Designing a minibinder against enterobactin synthase component D

The surface that the binder covers on enterobactin synthase component D, from Spongiibacter, is built mainly from helices and loops, with hydrophobic side chains lying among charged ones. The binder is a helical protein of 83 residues. All the structures and binding outcomes described here come from computer prediction, and none is measured.

Target sequence: MAVFTRCGIKEDVTDDRFETMSRQGSFMLGIEQFIRLQTPQPPLGETPCCLAADFDAAYFNPAFFDAYDIHCPDNIARAANKRQAEYFAGRWLAAKVMENFGIRNFKLSADTRGCPQWPEGLLGSLSHGDDHVQCCVGERKHFRAIGIDVQAPITEDAARKLQMRILSSAERDLLAQSELPLNTAVAMSFSAKESIYKAIYPIVRRYFGYRSAELIAIDEAQQSLRFRLDAELTELPGCPAEVSLSYHCQPERLRTTLLLKTGS

Starting binder sequence: DKEEFKKMVERILLKVLYQVFQKFSKFKSSSDYDKDTEEIIDFFFKLYDKIMEKADDYPDMDPDEIEEKLEEIFKKFFKELLK

In silico complex, binder last:
Amino acid sequence: MAVFTRCGIKEDVTDDRFETMSRQGSFMLGIEQFIRLQTPQPPLGETPCCLAADFDAAYFNPAFFDAYDIHCPDNIARAANKRQAEYFAGRWLAAKVMENFGIRNFKLSADTRGCPQWPEGLLGSLSHGDDHVQCCVGERKHFRAIGIDVQAPITEDAARKLQMRILSSAERDLLAQSELPLNTAVAMSFSAKESIYKAIYPIVRRYFGYRSAELIAIDEAQQSLRFRLDAELTELPGCPAEVSLSYHCQPERLRTTLLLKTGS
Amino acid sequence: DKEEFKKMVERILLKVLYQVFQKFSKFKSSSDYDKDTEEIIDFFFKLYDKIMEKADDYPDMDPDEIEEKLEEIFKKFFKELLK
Repeated sequence: MAVFTRCGIKEDVTDDRFETMSRQGSFMLGIEQFIRLQTPQPPLGETPCCLAADFDAAYFNPAFFDAYDIHCPDNIARAANKRQAEYFAGRWLAAKVMENFGIRNFKLSADTRGCPQWPEGLLGSLSHGDDHVQCCVGERKHFRAIGIDVQAPITEDAARKLQMRILSSAERDLLAQSELPLNTAVAMSFSAKESIYKAIYPIVRRYFGYRSAELIAIDEAQQSLRFRLDAELTELPGCPAEVSLSYHCQPERLRTTLLLKTGS
Repeated sequence: DKEEFKKMVERILLKVLYQVFQKFSKFKSSSDYDKDTEEIIDFFFKLYDKIMEKADDYPDMDPDEIEEKLEEIFKKFFKELLK
């Protein structure tokens, strides 16, 4: 049951914020228990604005959609609490990123093939896990493709089986030469291929699979990856022949980022 | 474009399969898990074949709706497998 009152507004000198907080009793007080920004301020210029947030679906309230002016599509309104929370968190974070560009009241939509529609002159990528969301947006004058992805690890046994479906033998041989454990290497490769899809799909406007991007180099010191794209993609206008990504491994999360500068 | 559709479906199925393994990978010993992993993958390919058989029945379904339905199907299958 959503309850109402504004908290922390300094324009209200007869302030009952303490009464509001104590009235909840259940420790569900506004959006701050649900979602919290994690990201330092991005530098201006040629770097994209990237924000991240942690969220806990247990504190999600469907009334947040109306309270924060985020549209809830019918299919999301009918979905389970966790799905609604993930959708809301993504749109909430995208709105925060748009504030950095001076854009308010932004509503993130997608075209008929699911490609997100960023404002004129901007492009970006959104990714989430069960309790985490990331959004990166940049200016088209500096970037022509952006893709990001965050993943949780899988077991060594699952990785051993899945690598056969996601990776060529050449890619598996390359990863085996690295210092990365198998499950980390597979998670990294899967995440990188997801980031590539998100970055490249808006350029080529064709569906492609995990085998259409082949890992050809790993630089563990710089935490970077190089991929070659399949000939069916590279013959399409604007598609690069190769892309580079950065990766970042943490115990609970693996992230990849593809930034393709304009002119490349 | 039947080859493009196949690539889309395969991508989504592998994505969902990865997510299934993320959620349920901790539950069993490694030998039991190897058997379950193979059964999950076999189910994936059987599901892929069924989708390809009925491709004309899904002409306008967007990728996000396909992914959501597949997540539901895999989640149900995986829970039954682990009983």

At the start, the binder's first helix runs from a target loop carrying Y207 and F208, past E194 and F190, to I154. Its second helix lies against the target's K161 and R165. Each candidate makes one or more replacements in the working design, the best binder so far, and is compared with it.

The first candidate makes the replacement K15R in the first helix, where the lysine only grazes the target's F190, E194 and Y210. Predicted affinity increases, and this becomes the working design. R15 packs against E194, and the binder shifts, bringing its S25 against the target's I154 and its I41 against D157 and A158. Arginine's longer reach and broad, positive tip probably suit the acidic E194, though the shift may also contribute.

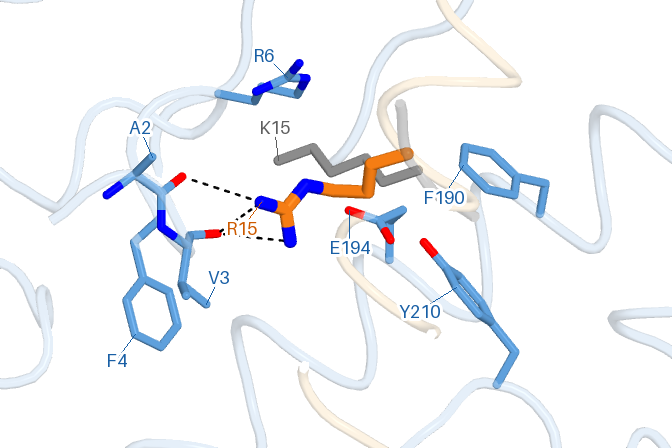
K15R near the target's F190, E194 and Y210, with the old side chain in gray, the new one in orange and target residues in blue. Throughout, dashed lines are the polar contacts of just the one model drawn; the discussion ignores those that don't recur across predictions.

Next come K26E and Y48E. K26, in the first helix, brushes the target's D130 and A152, while Y48, in the second, rests on R165. The pair decreases predicted affinity. E26 finds no stable partner, and E48 forms a salt bridge with R165. The binder moves, and its Y18 loses a hydrogen bond to the target's A152 backbone. The new salt bridge may not repay the lost packing, but the two replacements cannot be judged separately.

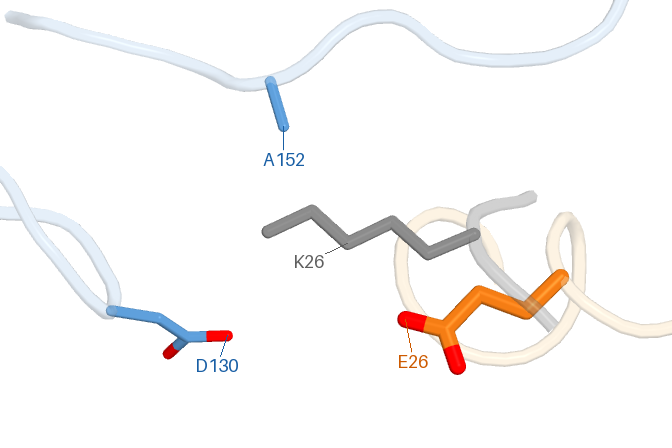
K26E beside the target's D130 and A152.

Y18V and I41V shorten a side chain in each of the first two helices. Besides its backbone hydrogen bond to A152, Y18 packs against the target's Q151, I154, L162, A187 and F190; I41 lies on D157, A158 and K161. Predicted affinity decreases. In a shifted pose, V18 reaches only L162 and F190, and V41 only K161. The smaller side chains probably leave this surface poorly filled.

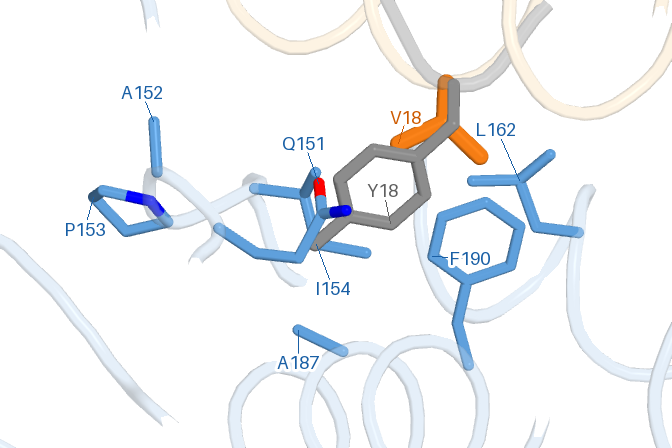
Y18V among the target's Q151, A152, I154, L162, A187 and F190.

Another candidate combines R15N, F45I and D64R. R15 lies against the target's E194, F45 in the second helix covers K161, L162 and R165, and D64 in the third has no lasting target contact. Here predicted affinity decreases. The binder shifts, N15 hydrogen bonds to E194 and Y210, I45 keeps only K161, and R64 remains unengaged. Losing the charge at 15 or the ring at 45 could outweigh the new hydrogen bonds.

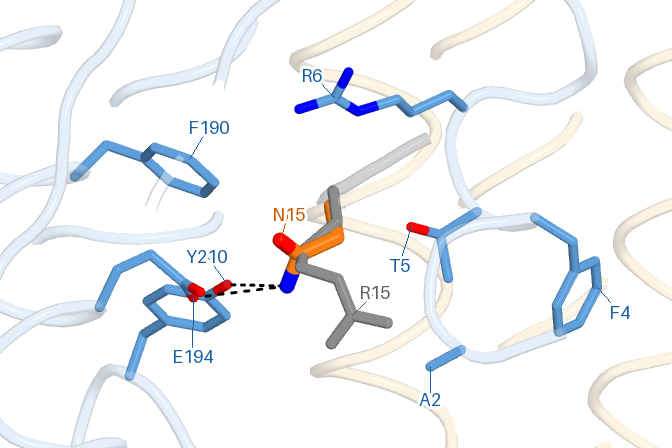
R15N near the target's F190, E194 and Y210.

F21Y, P63A and E67I are tried together. F21, in the first helix, sits on the target's I154 and A158. In the third helix, P63 just brushes Y207 and E67 has no steady partner. The result is a large decrease in predicted affinity. The pose changes, with Y21 on A158 and L162 and no longer on I154, while A63 and I67 make no steady contact. The added hydroxyl is a plausible cause, although this candidate does not isolate it.

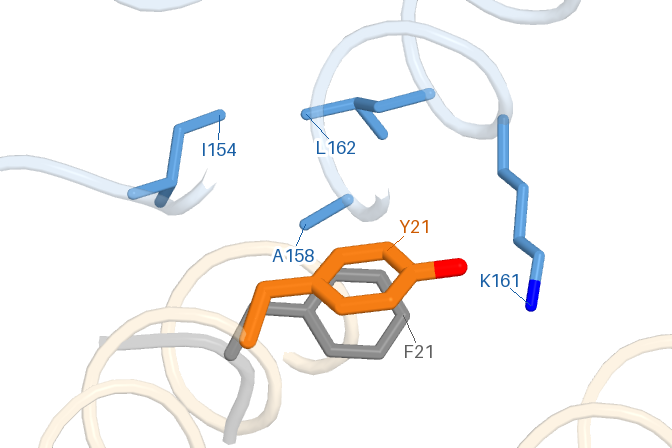
F21Y with the target's I154, A158, K161 and L162.

S25D changes a small residue of the first helix that rests on the target's I154. With this replacement, predicted affinity decreases. D25 lies against T155 instead, and as the binder moves its I41 leaves the target's D157. A carboxylate is costly to strip of water, so it probably suits the hydrophobic I154 less well than a small, neutral serine does.

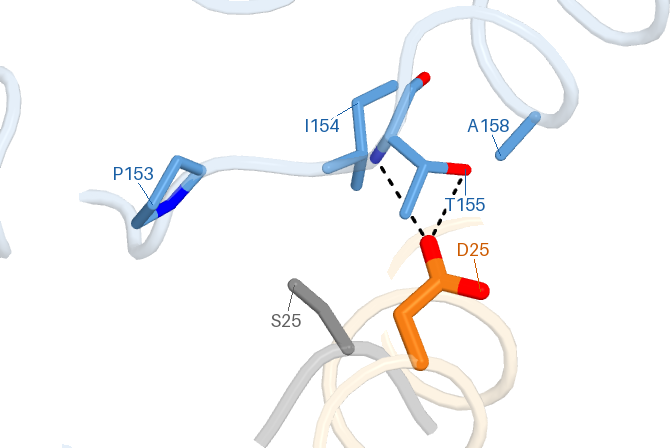
S25D beside the target's P153, I154, T155 and A158.

Y18V now appears alone, replacing the tyrosine that spans the target's Q151, I154, L162, A187 and F190 and bonds to the A152 backbone. Predicted affinity again decreases. Valine retains only L162 and F190, and the binder's F21 loses I154. This replacement is therefore unfavorable by itself, probably because valine can neither fill the space of the ring nor supply its hydrogen bond.

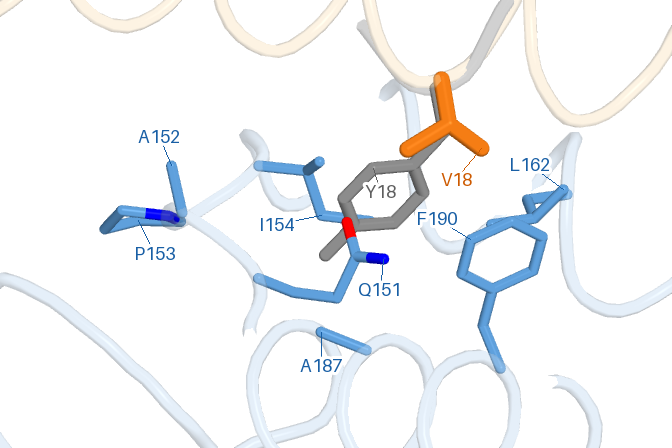
Y18V on its own, with the target's Q151, A152, I154, L162, A187 and F190.

The following candidate carries F45W, D62P and D64N. F45 packs against the target's K161, L162 and R165, whereas D62, in a loop, and D64 have no regular partners. Together they decrease predicted affinity. W45 holds only R165, P62 grazes T112, and N64 grazes T112 and G114. The shifted binder also loses the packing of its R15 on E194. Tryptophan may be too bulky here, though the other replacements could affect the pose too.

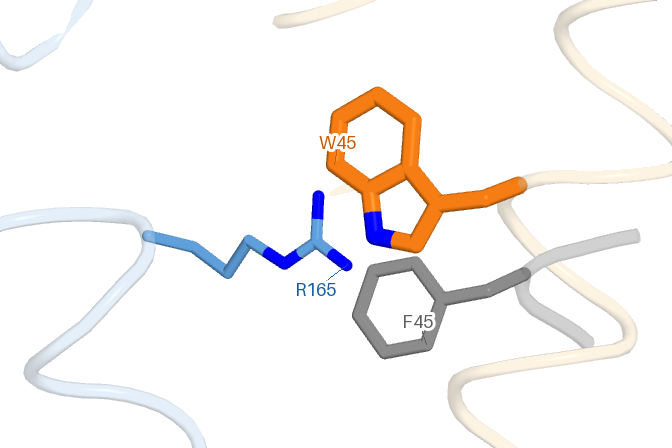
F45W at the target's R165, with the old binder laid onto the new pose.

E3R, R11L and Q19R all fall in the first helix. E3 and Q19 have no steady target contact, while R11 forms a salt bridge with the target's E194 and packs on Y197 and Y210. Predicted affinity increases, and all three replacements enter the working design. L11 keeps the packing on both tyrosines, R15 takes over the salt bridge to E194, and R3 and R19 find no steady partner. A likely reading is a better division of labor, with leucine covering the rings and R15 meeting the acid. The gain still belongs to the set as a whole.

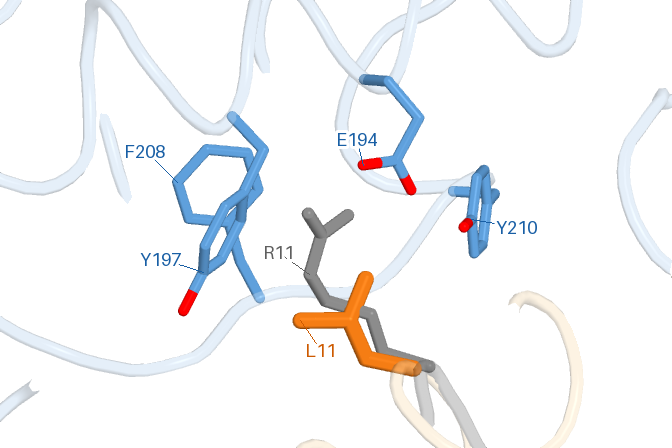
R11L among the target's E194, Y197, F208 and Y210.

F45Y and Y48K alter neighboring rings on the second helix. Both touch the target's R165, and F45 also covers K161 and L162. Predicted affinity decreases sharply. Y45 packs on R165 and hydrogen bonds to it but leaves the other two, and K48 makes no stable contact. As the binder shifts, its Y18 loses the bond to A152 and its F21 leaves I154. Lost packing and a positive lysine placed near R165 may both contribute.

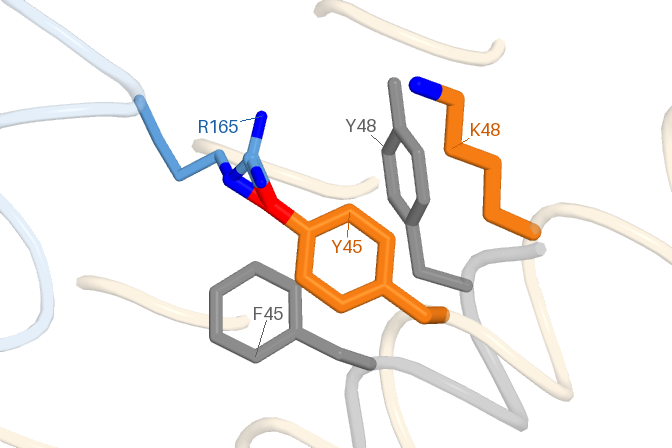
F45Y and Y48K at the target's R165, with the old binder laid onto the new pose.

Next are F21V, Q22E and F45W. F21 rests on the target's I154 and A158, and F45 on K161, L162 and R165. Q22, in the first helix, packs on A152 and hydrogen bonds to its backbone and to Q151. This combination greatly decreases predicted affinity. In the altered pose V21 touches only L162, W45 only R165, and E22 rests on A152 without the hydrogen bonds. Glutamate lacks glutamine's ability to donate such bonds, which may add to the cost of the lost packing.

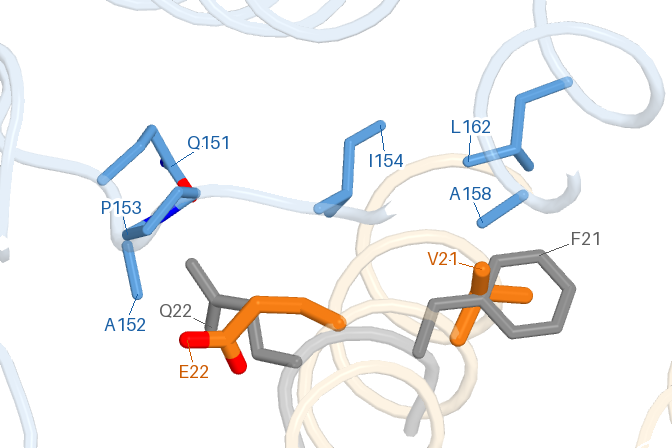
Q22E and F21V near the target's Q151, A152, I154, A158 and L162.

R15F is paired with F24M, also in the first helix. R15 packs against the target's E194 and forms a salt bridge with it, while F24 lightly touches T155. For this pair, predicted affinity decreases. F15 merely skims F190, E194 and Y210, and M24 has no steady contact. Leaving E194 without its positive partner is the likelier cause, consistent with the earlier variants at 15.

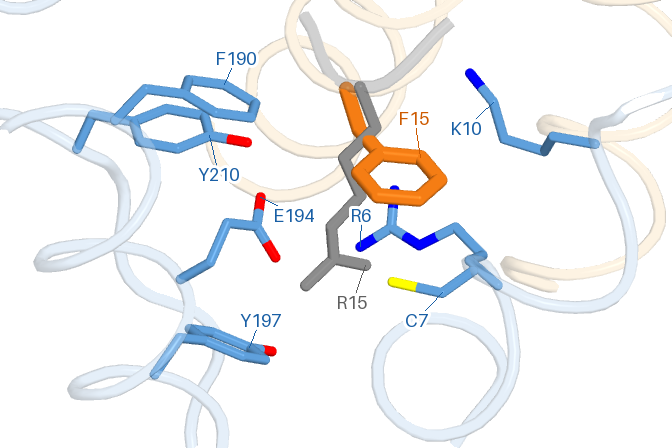
R15F near the target's F190, E194, Y197 and Y210.

F21Y returns with S25H and D42Y. F21 and S25 both lie on the target's I154, with F21 also on A158, and D42 in the second helix forms a salt bridge with K161. A steep decrease in predicted affinity follows. Y21 lies on A158 and L162, H25 lies on T155, and Y42 has no lasting partner. The binder's Y18 also loses its bond to A152. Uncovering I154 and breaking the salt bridge could each be costly.

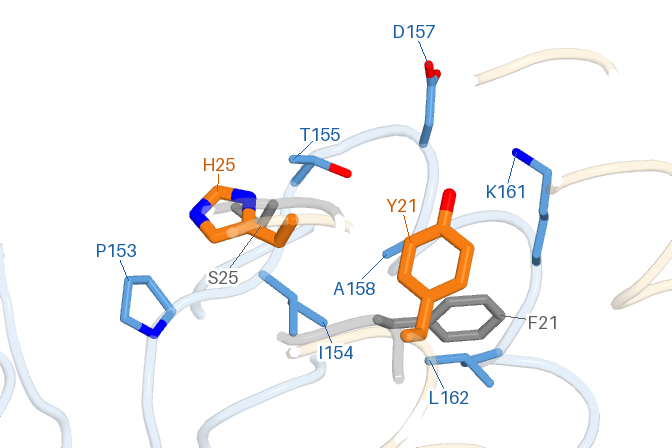
F21Y and S25H near the target's I154, T155, A158 and L162.

F21Y is then made alone, adding just a hydroxyl to the ring that sits on the target's I154 and A158. Predicted affinity decreases by a large margin. Y21 keeps both contacts and adds L162, while elsewhere the binder's E4 leaves R206, I41 leaves D157 and F45 leaves L162. These contacts do not readily explain so large an effect. One possibility is that the hydroxyl sits in hydrophobic surroundings with no hydrogen bond partner, which would fit every candidate carrying Y21.

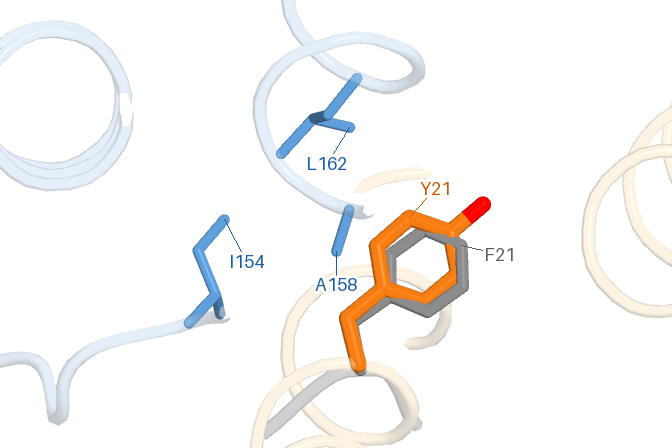
F21Y on its own, with the target's I154, A158 and L162.

Another candidate brings K7I and P59K. K7, in the first helix, forms a salt bridge with the target's E232, and P59, in a loop, has no steady target contact. Predicted affinity increases, and both replacements are kept. I7 packs on Y207 and F208, while K59 stays unengaged. The binder's L11 also reaches Y207, and its E71 pairs with the target's R83. Hydrophobic packing on these rings is probably worth more than the lysine's salt bridge, although an indirect effect of P59K cannot be excluded.

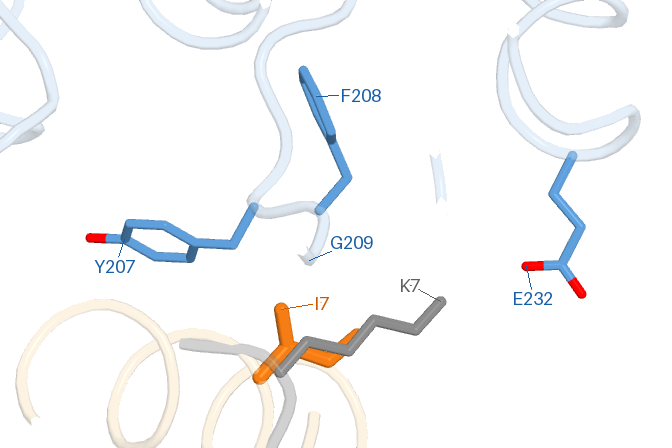
K7I beside the target's Y207, F208 and E232.

This working design is the best overall. It carries E3R, K7I, R11L, K15R, Q19R and P59K, and its predicted affinity is greatly increased over the start. Its interface is modelled with confidence, and in it the binder's R3 forms a salt bridge with the target's E232.

Final binder sequence: DKREFKIMVELILLRVLYRVFQKFSKFKSSSDYDKDTEEIIDFFFKLYDKIMEKADDYKDMDPDEIEEKLEEIFKKFFKELLK

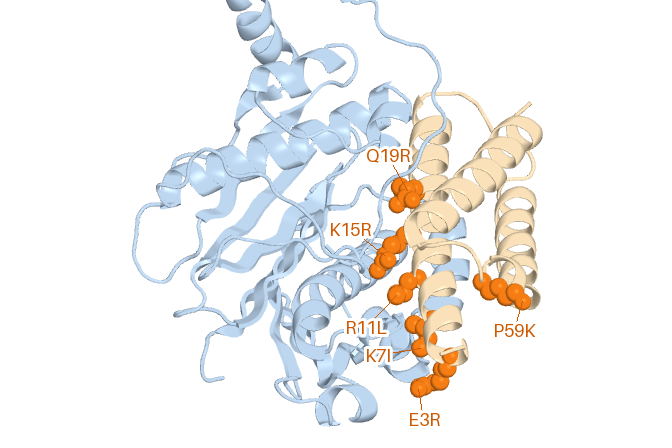
The whole final complex, with the target in pale blue, the binder in pale orange and side chains that differ from the start as orange spheres.

For this target, the predictions favor a first helix that matches each patch it crosses. The target's Y197, Y207, F208 and Y210 appear to suit aliphatic side chains at binder positions 7 and 11, and E194 suits arginine at 15. Single replacements support keeping tyrosine at 18 for its packing and its bond to A152, phenylalanine at 21 over I154 and A158, and a small, neutral serine at 25. Evidence from combined replacements, which is less certain, favors keeping Q22 for its hydrogen bonds, along with I41, D42, F45 and Y48 against the target helix bearing K161 and R165.

The predictions disfavor shrinking the side chain at 18, adding a hydroxyl at 21 and placing an acid at 25. Every candidate that exchanges F45 or removes the charge at 15 also has lower predicted affinity, including some that gain a hydrogen bond in the process.